A methionine begins the target chain, at the edge of a site made mostly of strands and rich in methionine and tyrosine. The target was an HPr family phosphocarrier protein from Enterocloster, possibly one domain of it, and the binder was a nanobody, numbered sequentially along its chain. All structures and effects on binding were computed, and none was measured.

Target: MLMRQVDLKAMAVRPISISYLIQTANQFDCDIYMMSSRESANVKNYDEMKKVSMNMSPLVFYFKGSDEEEAGERIQRIFTLS

Starting nanobody: QVQLQESGGGLVQPGGSLRLSCAASGLTFSSNVMGWFRQAPGKEREFVAMILWAFGVTDYADSVKGRFTISRDNGKNTVYLQMDSLKPEDTAVYYCAAVTNPSGYYGTKERYDSWGQGTQVTVSS

The predicted pose of the binder on its target:
Amino acid sequence: MLMRQVDLKAMAVRPISISYLIQTANQFDCDIYMMSSRESANVKNYDEMKKVSMNMSPLVFYFKGSDEEEAGERIQRIFTLS
Amino acid sequence: QVQLQESGGGLVQPGGSLRLSCAASGLTFSSNVMGWFRQAPGKEREFVAMILWAFGVTDYADSVKGRFTISRDNGKNTVYLQMDSLKPEDTAVYYCAAVTNPSGYYGTKERYDSWGQGTQVTVSS
Repeated sequence: MLMRQVDLKAMAVRPISISYLIQTANQFDCDIYMMSSRESANVKNYDEMKKVSMNMSPLVFYFKGSDEEEAGERIQRIFTLS
Repeated sequence: QVQLQESGGGLVQPGGSLRLSCAASGLTFSSNVMGWFRQAPGKEREFVAMILWAFGVTDYADSVKGRFTISRDNGKNTVYLQMDSLKPEDTAVYYCAAVTNPSGYYGTKERYDSWGQGTQVTVSS
């Protein structure tokens, strides 16, 4: 299982749509979970993700599966692209 | 500060069962990964099981799959390891561990930065 933390204060982060994050997550076979201080969600589950605020820091992502390393790198790049 | 205390170790016959407990204090929301490791004499400390606290997601070493079950107590900061069908090769000191800083690499003992003192499990006839 891979764990990656995104700290929105420490990274150059652009506004990210929930739909784009879900779409990106669905390109991978691994399970992907997200957690903040108030909310948690399965990133591939729209009903859970629609409740999440993307403006809270830090966000922590968890990856479990055969492509977890690739998924982790891809998800982290979403938050660090300029 | 995160503090972890194991209990429930002991001497048991092959084929027997034990339940280990890990009482945790000082956890934060980022302390979401907890696990069990074990160390036999002359060997490296090895992964046994882990739980992603918030989601109830678990993973196991192949050597214990189907025999060991990690779980949590929803009303307490306590993680359990139910060990069934015990074998002599399960003899080890069992350690509870937590990830309290989620930054960096994952999936090995190097990512666990809080450890209990250990509890001895001995499987012998």

The starting design had no reliable predicted pose. Every substitution below was made in the binder.

## Design 1

With S to D at position 103 and Y to T at 106, predicted binding far surpassed that of the start. A defined pose appeared, in which the new D103 formed a salt bridge with target R4. T106 hydrogen-bonded to the backbone of target M1 and rested against M1 and M3. Both CDR3 substitutions were carried forward in what became the current lead.

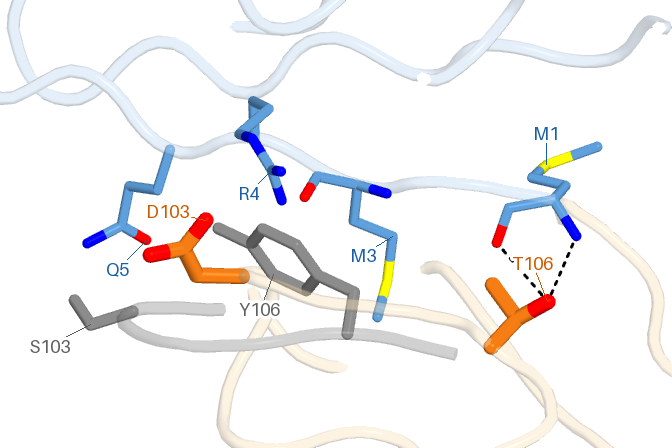
Substitutions at 103 and 106 by target M1, M3 and R4, with the old binder overlaid on the new pose (old side chains gray, new orange, target blue). Throughout, dashed lines are the polar contacts of just the one model drawn; the text goes by what most predictions agree on, which may be fewer bonds.

## Design 2

The short version for F to P at position 29, G to N at 104, Y to R at 105 and R to G at 111: likely worse binding. R105 paired with target E68 and E69, but the bridge to target R4 disappeared. In CDR1, proline kept only target S37, where phenylalanine had also covered M35, S36 and V60.

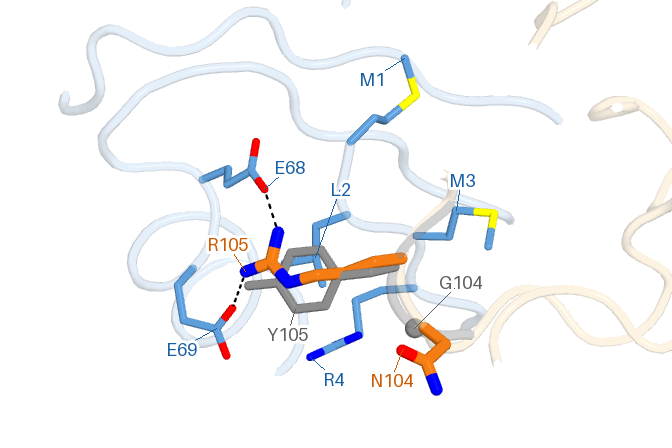
Substitutions at 104 and 105 near target L2, M3, E68 and E69.

## Design 3

Y to R at position 105 with T to Y at 106 was predicted to make the nanobody bind far worse. Arginine again reached the target's glutamates but left target L2. Tyrosine at 106 lost one of threonine's hydrogen bonds to the target M1 backbone, suggesting that a small hydroxyl side chain fitted better there.

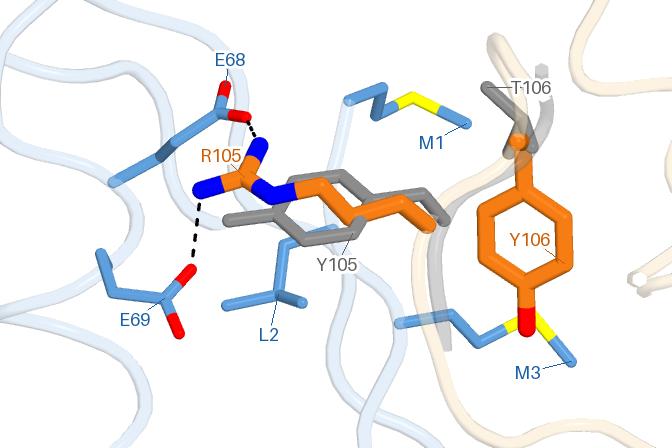
Substitutions at 105 and 106 near target M1, L2, E68 and E69.

## Design 4

The variant with F to P at position 29, V to P at 33, L to E at 52 and F to L at 55 was predicted to be affinity-lowering. P29 lost steady contact with the target. In CDR2, E52 gave up target Y33 and L55 gave up target A41, so thinner nonpolar coverage may have been the cost.

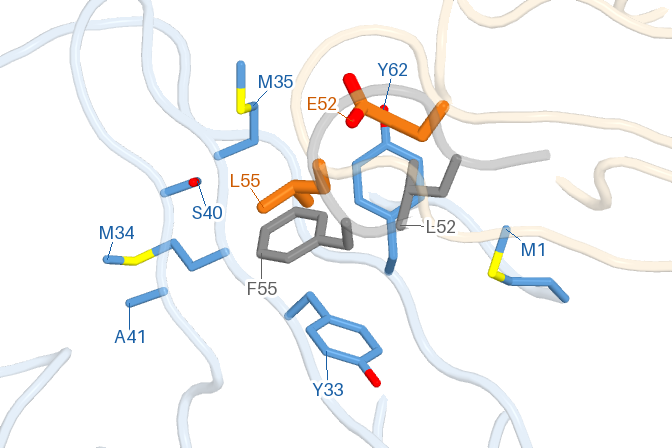
Substitutions at 52 and 55 near target Y33, S40, A41 and Y62.

## Design 5

Summary for V to A at position 57, D to A at 59, G to H at 104 and R to Q at 111: a large predicted setback. The binder no longer settled into a reliable pose. In the current lead, V57 and D59 had engaged target M1, while G104 and R111 had engaged target M3.

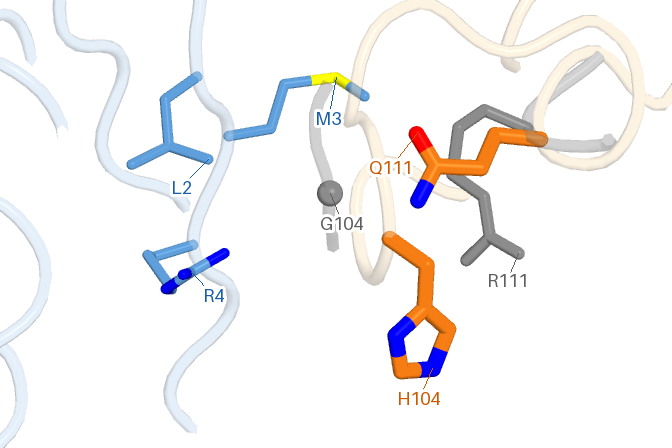
Substitutions at 104 and 111, overlaid on the earlier pose, near target L2, M3 and R4.

## Design 6

F to I at position 29, M to P at 50, T to R at 58 and P to V at 102 seemed, in the prediction, to hurt badly. No dependable pose remained. M50 had leaned on target M1 and P102 on target V60. Proline lacks a backbone NH and may have disturbed the binder strand at 50.

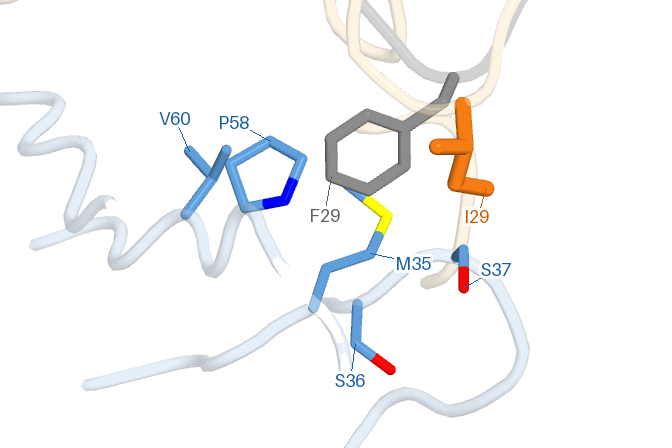
F to I at position 29 near target M35, S36, S37 and V60.

## Design 7

With S to P at position 30, A to V at 54, F to W at 55 and R to N at 111, predicted binding surpassed that of the current lead. Tryptophan's larger ring kept target Y33 and S40, left A41, and added M34, M35 and Y62. The other new residues only grazed the target, so W55 was a plausible but unproven cause. This design became the current lead.

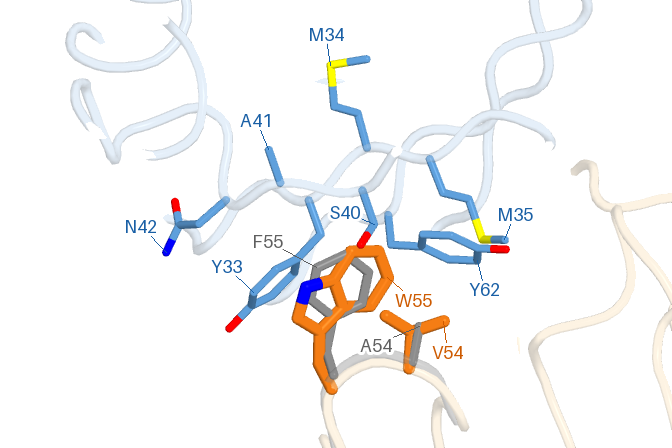
Substitutions at 54 and 55 near target Y33, M34, M35, S40 and Y62.

## Design 8

The short version for P to S at position 30, P to G at 102, D to E at 103 and G to D at 104: likely much worse binding. Glycine traded proline's packing on target M3 and V60 for a hydrogen bond to Q5. E103 kept the negative charge but lost the bridge to target R4, hinting that side-chain length mattered.

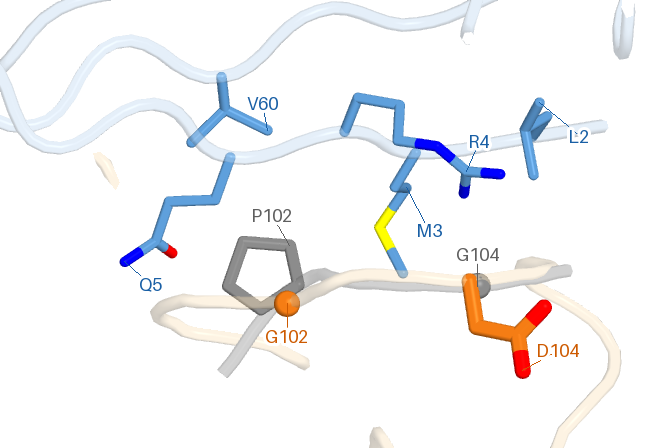
Substitutions at 102 and 104 near target M3, R4, Q5 and V60.

## Design 9

F to W at position 29, V to L at 57, G to I at 104 and Y to V at 105 were predicted to make the nanobody bind far worse. Its placement became uncertain. G104 had been bonded backbone to backbone with target M3, an arrangement that a branched side chain might crowd.

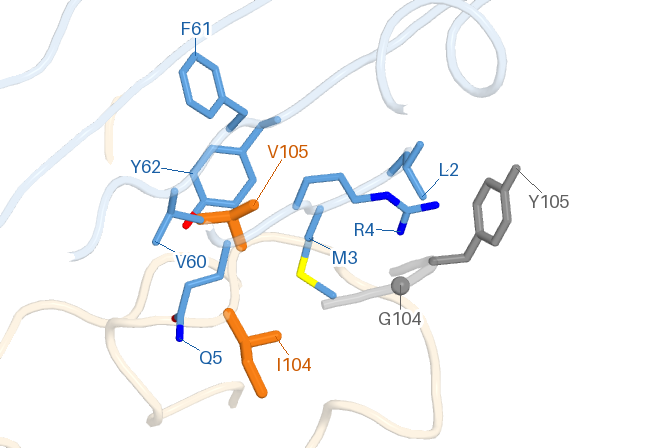
Substitutions at 104 and 105, overlaid on the earlier pose, near target L2, M3 and R4.

## Design 10

The variant with N to K at position 32, L to K at 52, D to M at 103 and G to W at 104 was predicted to be strongly affinity-lowering. It had no trustworthy pose. The lysines put charge where N32 and L52 had met target M35, M1 and Y62, and methionine could not pair with target R4.

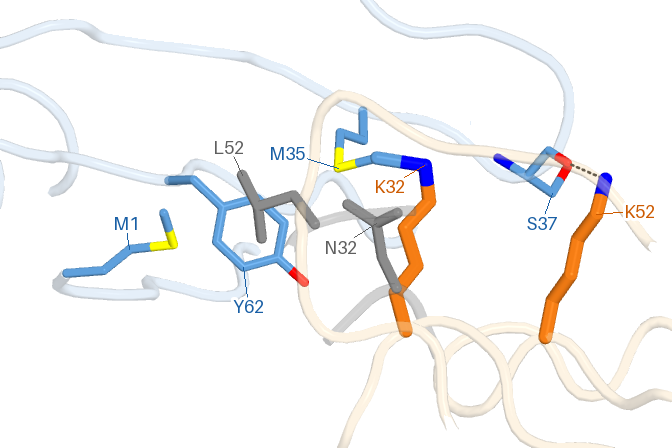
Substitutions at 32 and 52 near target M1, M35 and Y62.

## Design 11

Summary for F to D at position 29, P to S at 30, P to F at 102 and D to R at 103: a predicted setback. D29 merely brushed the patch that phenylalanine had covered. R103 lost the bridge to target R4, as expected for like charges, and a new backbone bond from F102 to target Q5 apparently did not compensate.

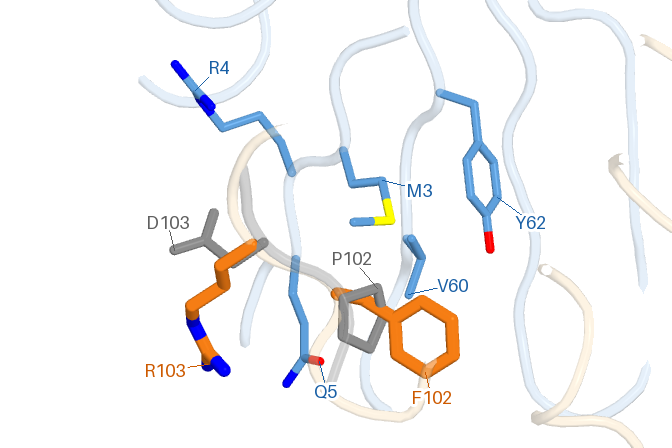
Substitutions at 102 and 103 near target R4, Q5 and V60.

## Design 12

M to L at position 50 with W to L at 55 seemed to hurt predicted binding greatly. L50 still touched target M1, whereas L55 lost target M34, M35 and Y62. Binder F29 also slipped off part of its patch. The pattern pointed toward a need for a broad ring at 55.

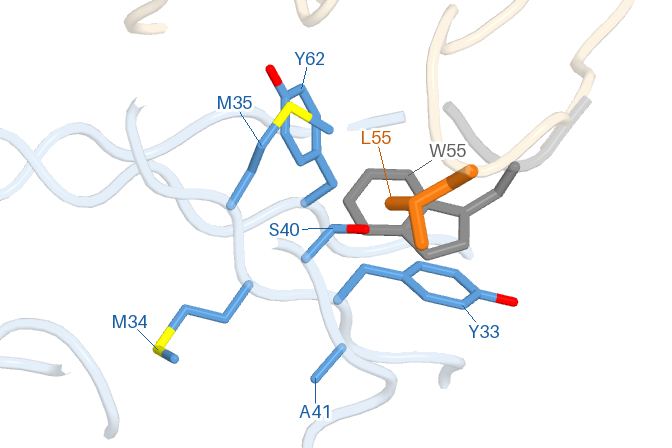
W to L at position 55 near target Y33, M34, M35 and Y62.

## Design 13

With V to H at position 33 and Y to K at 105, predicted binding fell far behind that of the current lead. Histidine gained a hydrogen bond to target Y62 but lost M3, and lysine exchanged target L2 for salt bridges with E68 and E69. Binder F29 lost packing too. Exposed salt bridges compete with water and may have been a poor trade.

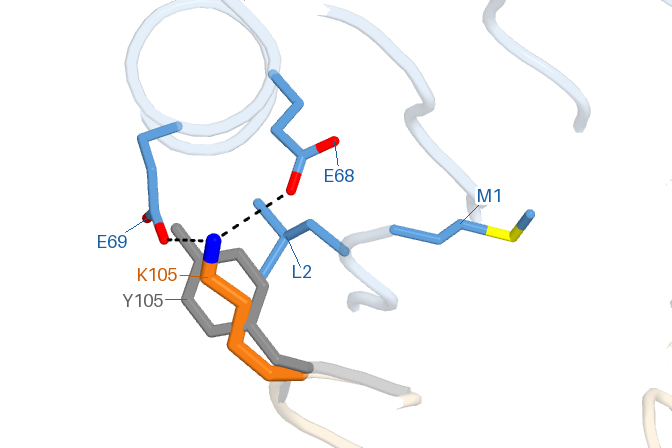
Y to K at position 105 near target L2, E68 and E69.

## Design 14

The short version for N to Y at position 32, V to W at 57, P to S at 102 and G to Q at 104: likely much worse binding. No reliable pose emerged to explain why. Tryptophan may have been too bulky where V57 had fitted against target M1 and Y33.

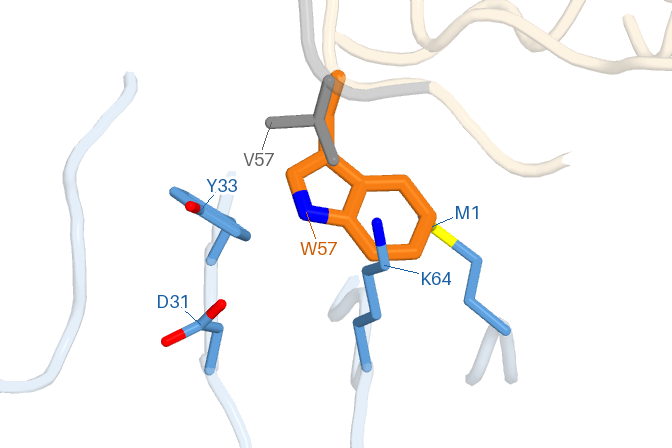
V to W at position 57, overlaid on the earlier pose, near target M1, Y33 and K64.

## Design 15

F to V at position 29, W to M at 55, V to M at 99 and Y to R at 105 were predicted to make the nanobody bind far worse. M55 retained most of tryptophan's partners, but V29 and M99 had no steady target contact. R105 again reached the target's glutamates while leaving L2.

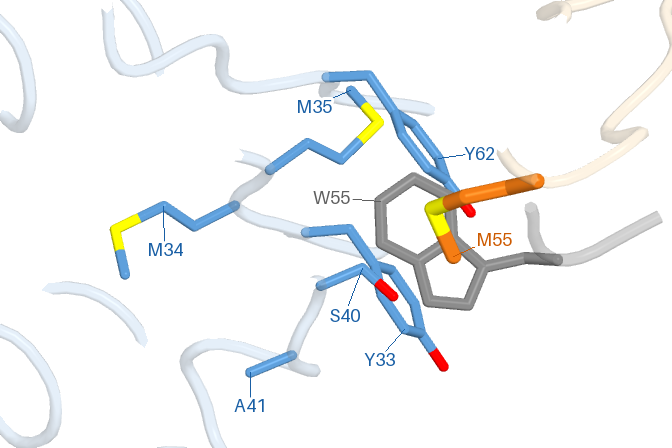
W to M at position 55 near target Y33, M35, S40 and Y62.

## Design 16

The variant with P to S at position 30, W to F at 55, T to Y at 106 and N to R at 111 was predicted to be strongly affinity-lowering. These returns to starting residues left no defined pose, even with D103 present. Design 1 had held a pose with S30, F55 and R111, which cast suspicion on the loss of T106.

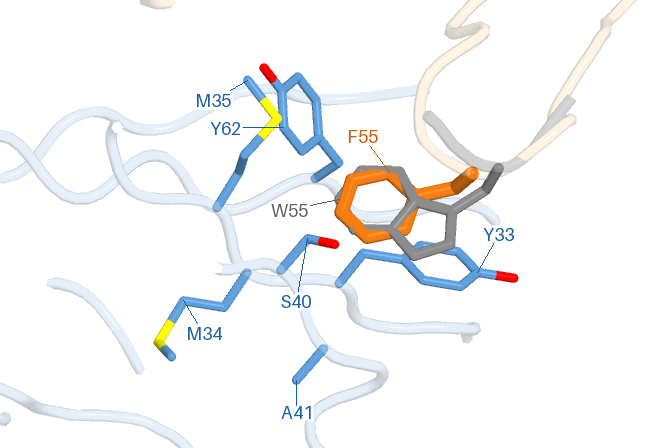
W to F at position 55 near target Y33, M34, M35 and Y62.

## Design 17

Summary for W to R at position 53 and G to D at 107: a predicted improvement. Neither position touched the target steadily before or after, so the contacts did not explain the gain. Both substitutions were kept.

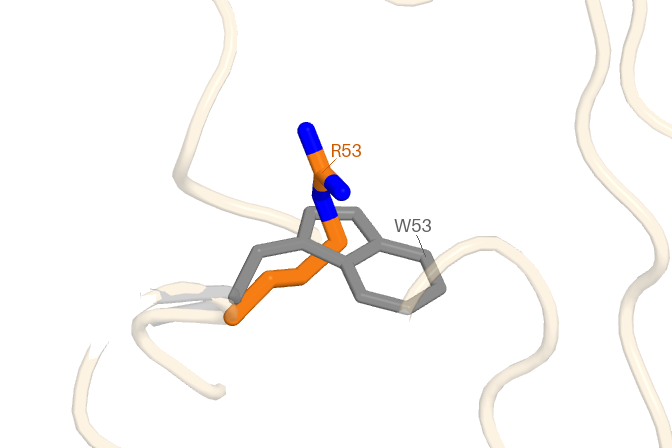
W to R at position 53, with no target residue close enough to draw.

## What the predictions favored

Design 17 was the best overall, with a confidently modelled interface and far better predicted binding than the start.

Final nanobody: QVQLQESGGGLVQPGGSLRLSCAASGLTFPSNVMGWFRQAPGKEREFVAMILRVWGVTDYADSVKGRFTISRDNGKNTVYLQMDSLKPEDTAVYYCAAVTNPDGYTDTKENYDSWGQGTQVTVSS

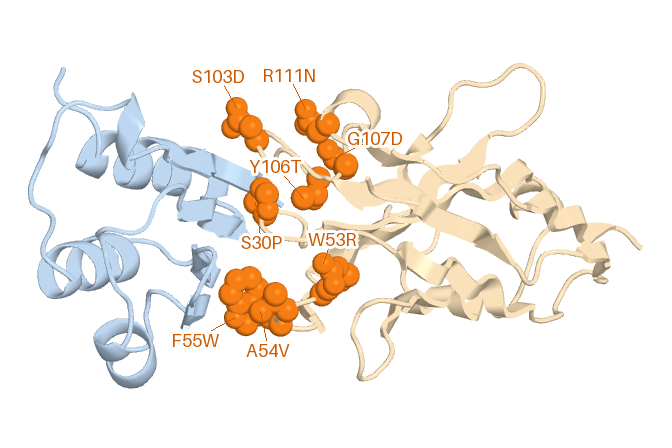
The final complex, with the target pale blue, the binder pale orange and side chains that differ from the start as orange spheres.

The predictions favored a CDR3 laid along the target's first residues: proline at 102 against M3 and V60, aspartate at 103 for R4, glycine at 104 backbone-bonded to M3, tyrosine at 105 reaching L2 and E69, and threonine at 106 bonded to M1. On the neighboring surface they favored broad aromatics, with binder F29 over target M35 to S37, P58 and V60, and binder W55 across target Y33 to M35, S40 and Y62. Nonpolar binder residues at 33, 50, 52, 57 and 99 filled in around the target's methionines and tyrosines.

They disfavored shrinking those aromatics, enlarging 104 or 106, placing charge at 52, and chasing the target's glutamates with a positive residue at 105. Because substitutions always came in groups, each single-position preference remained an inference.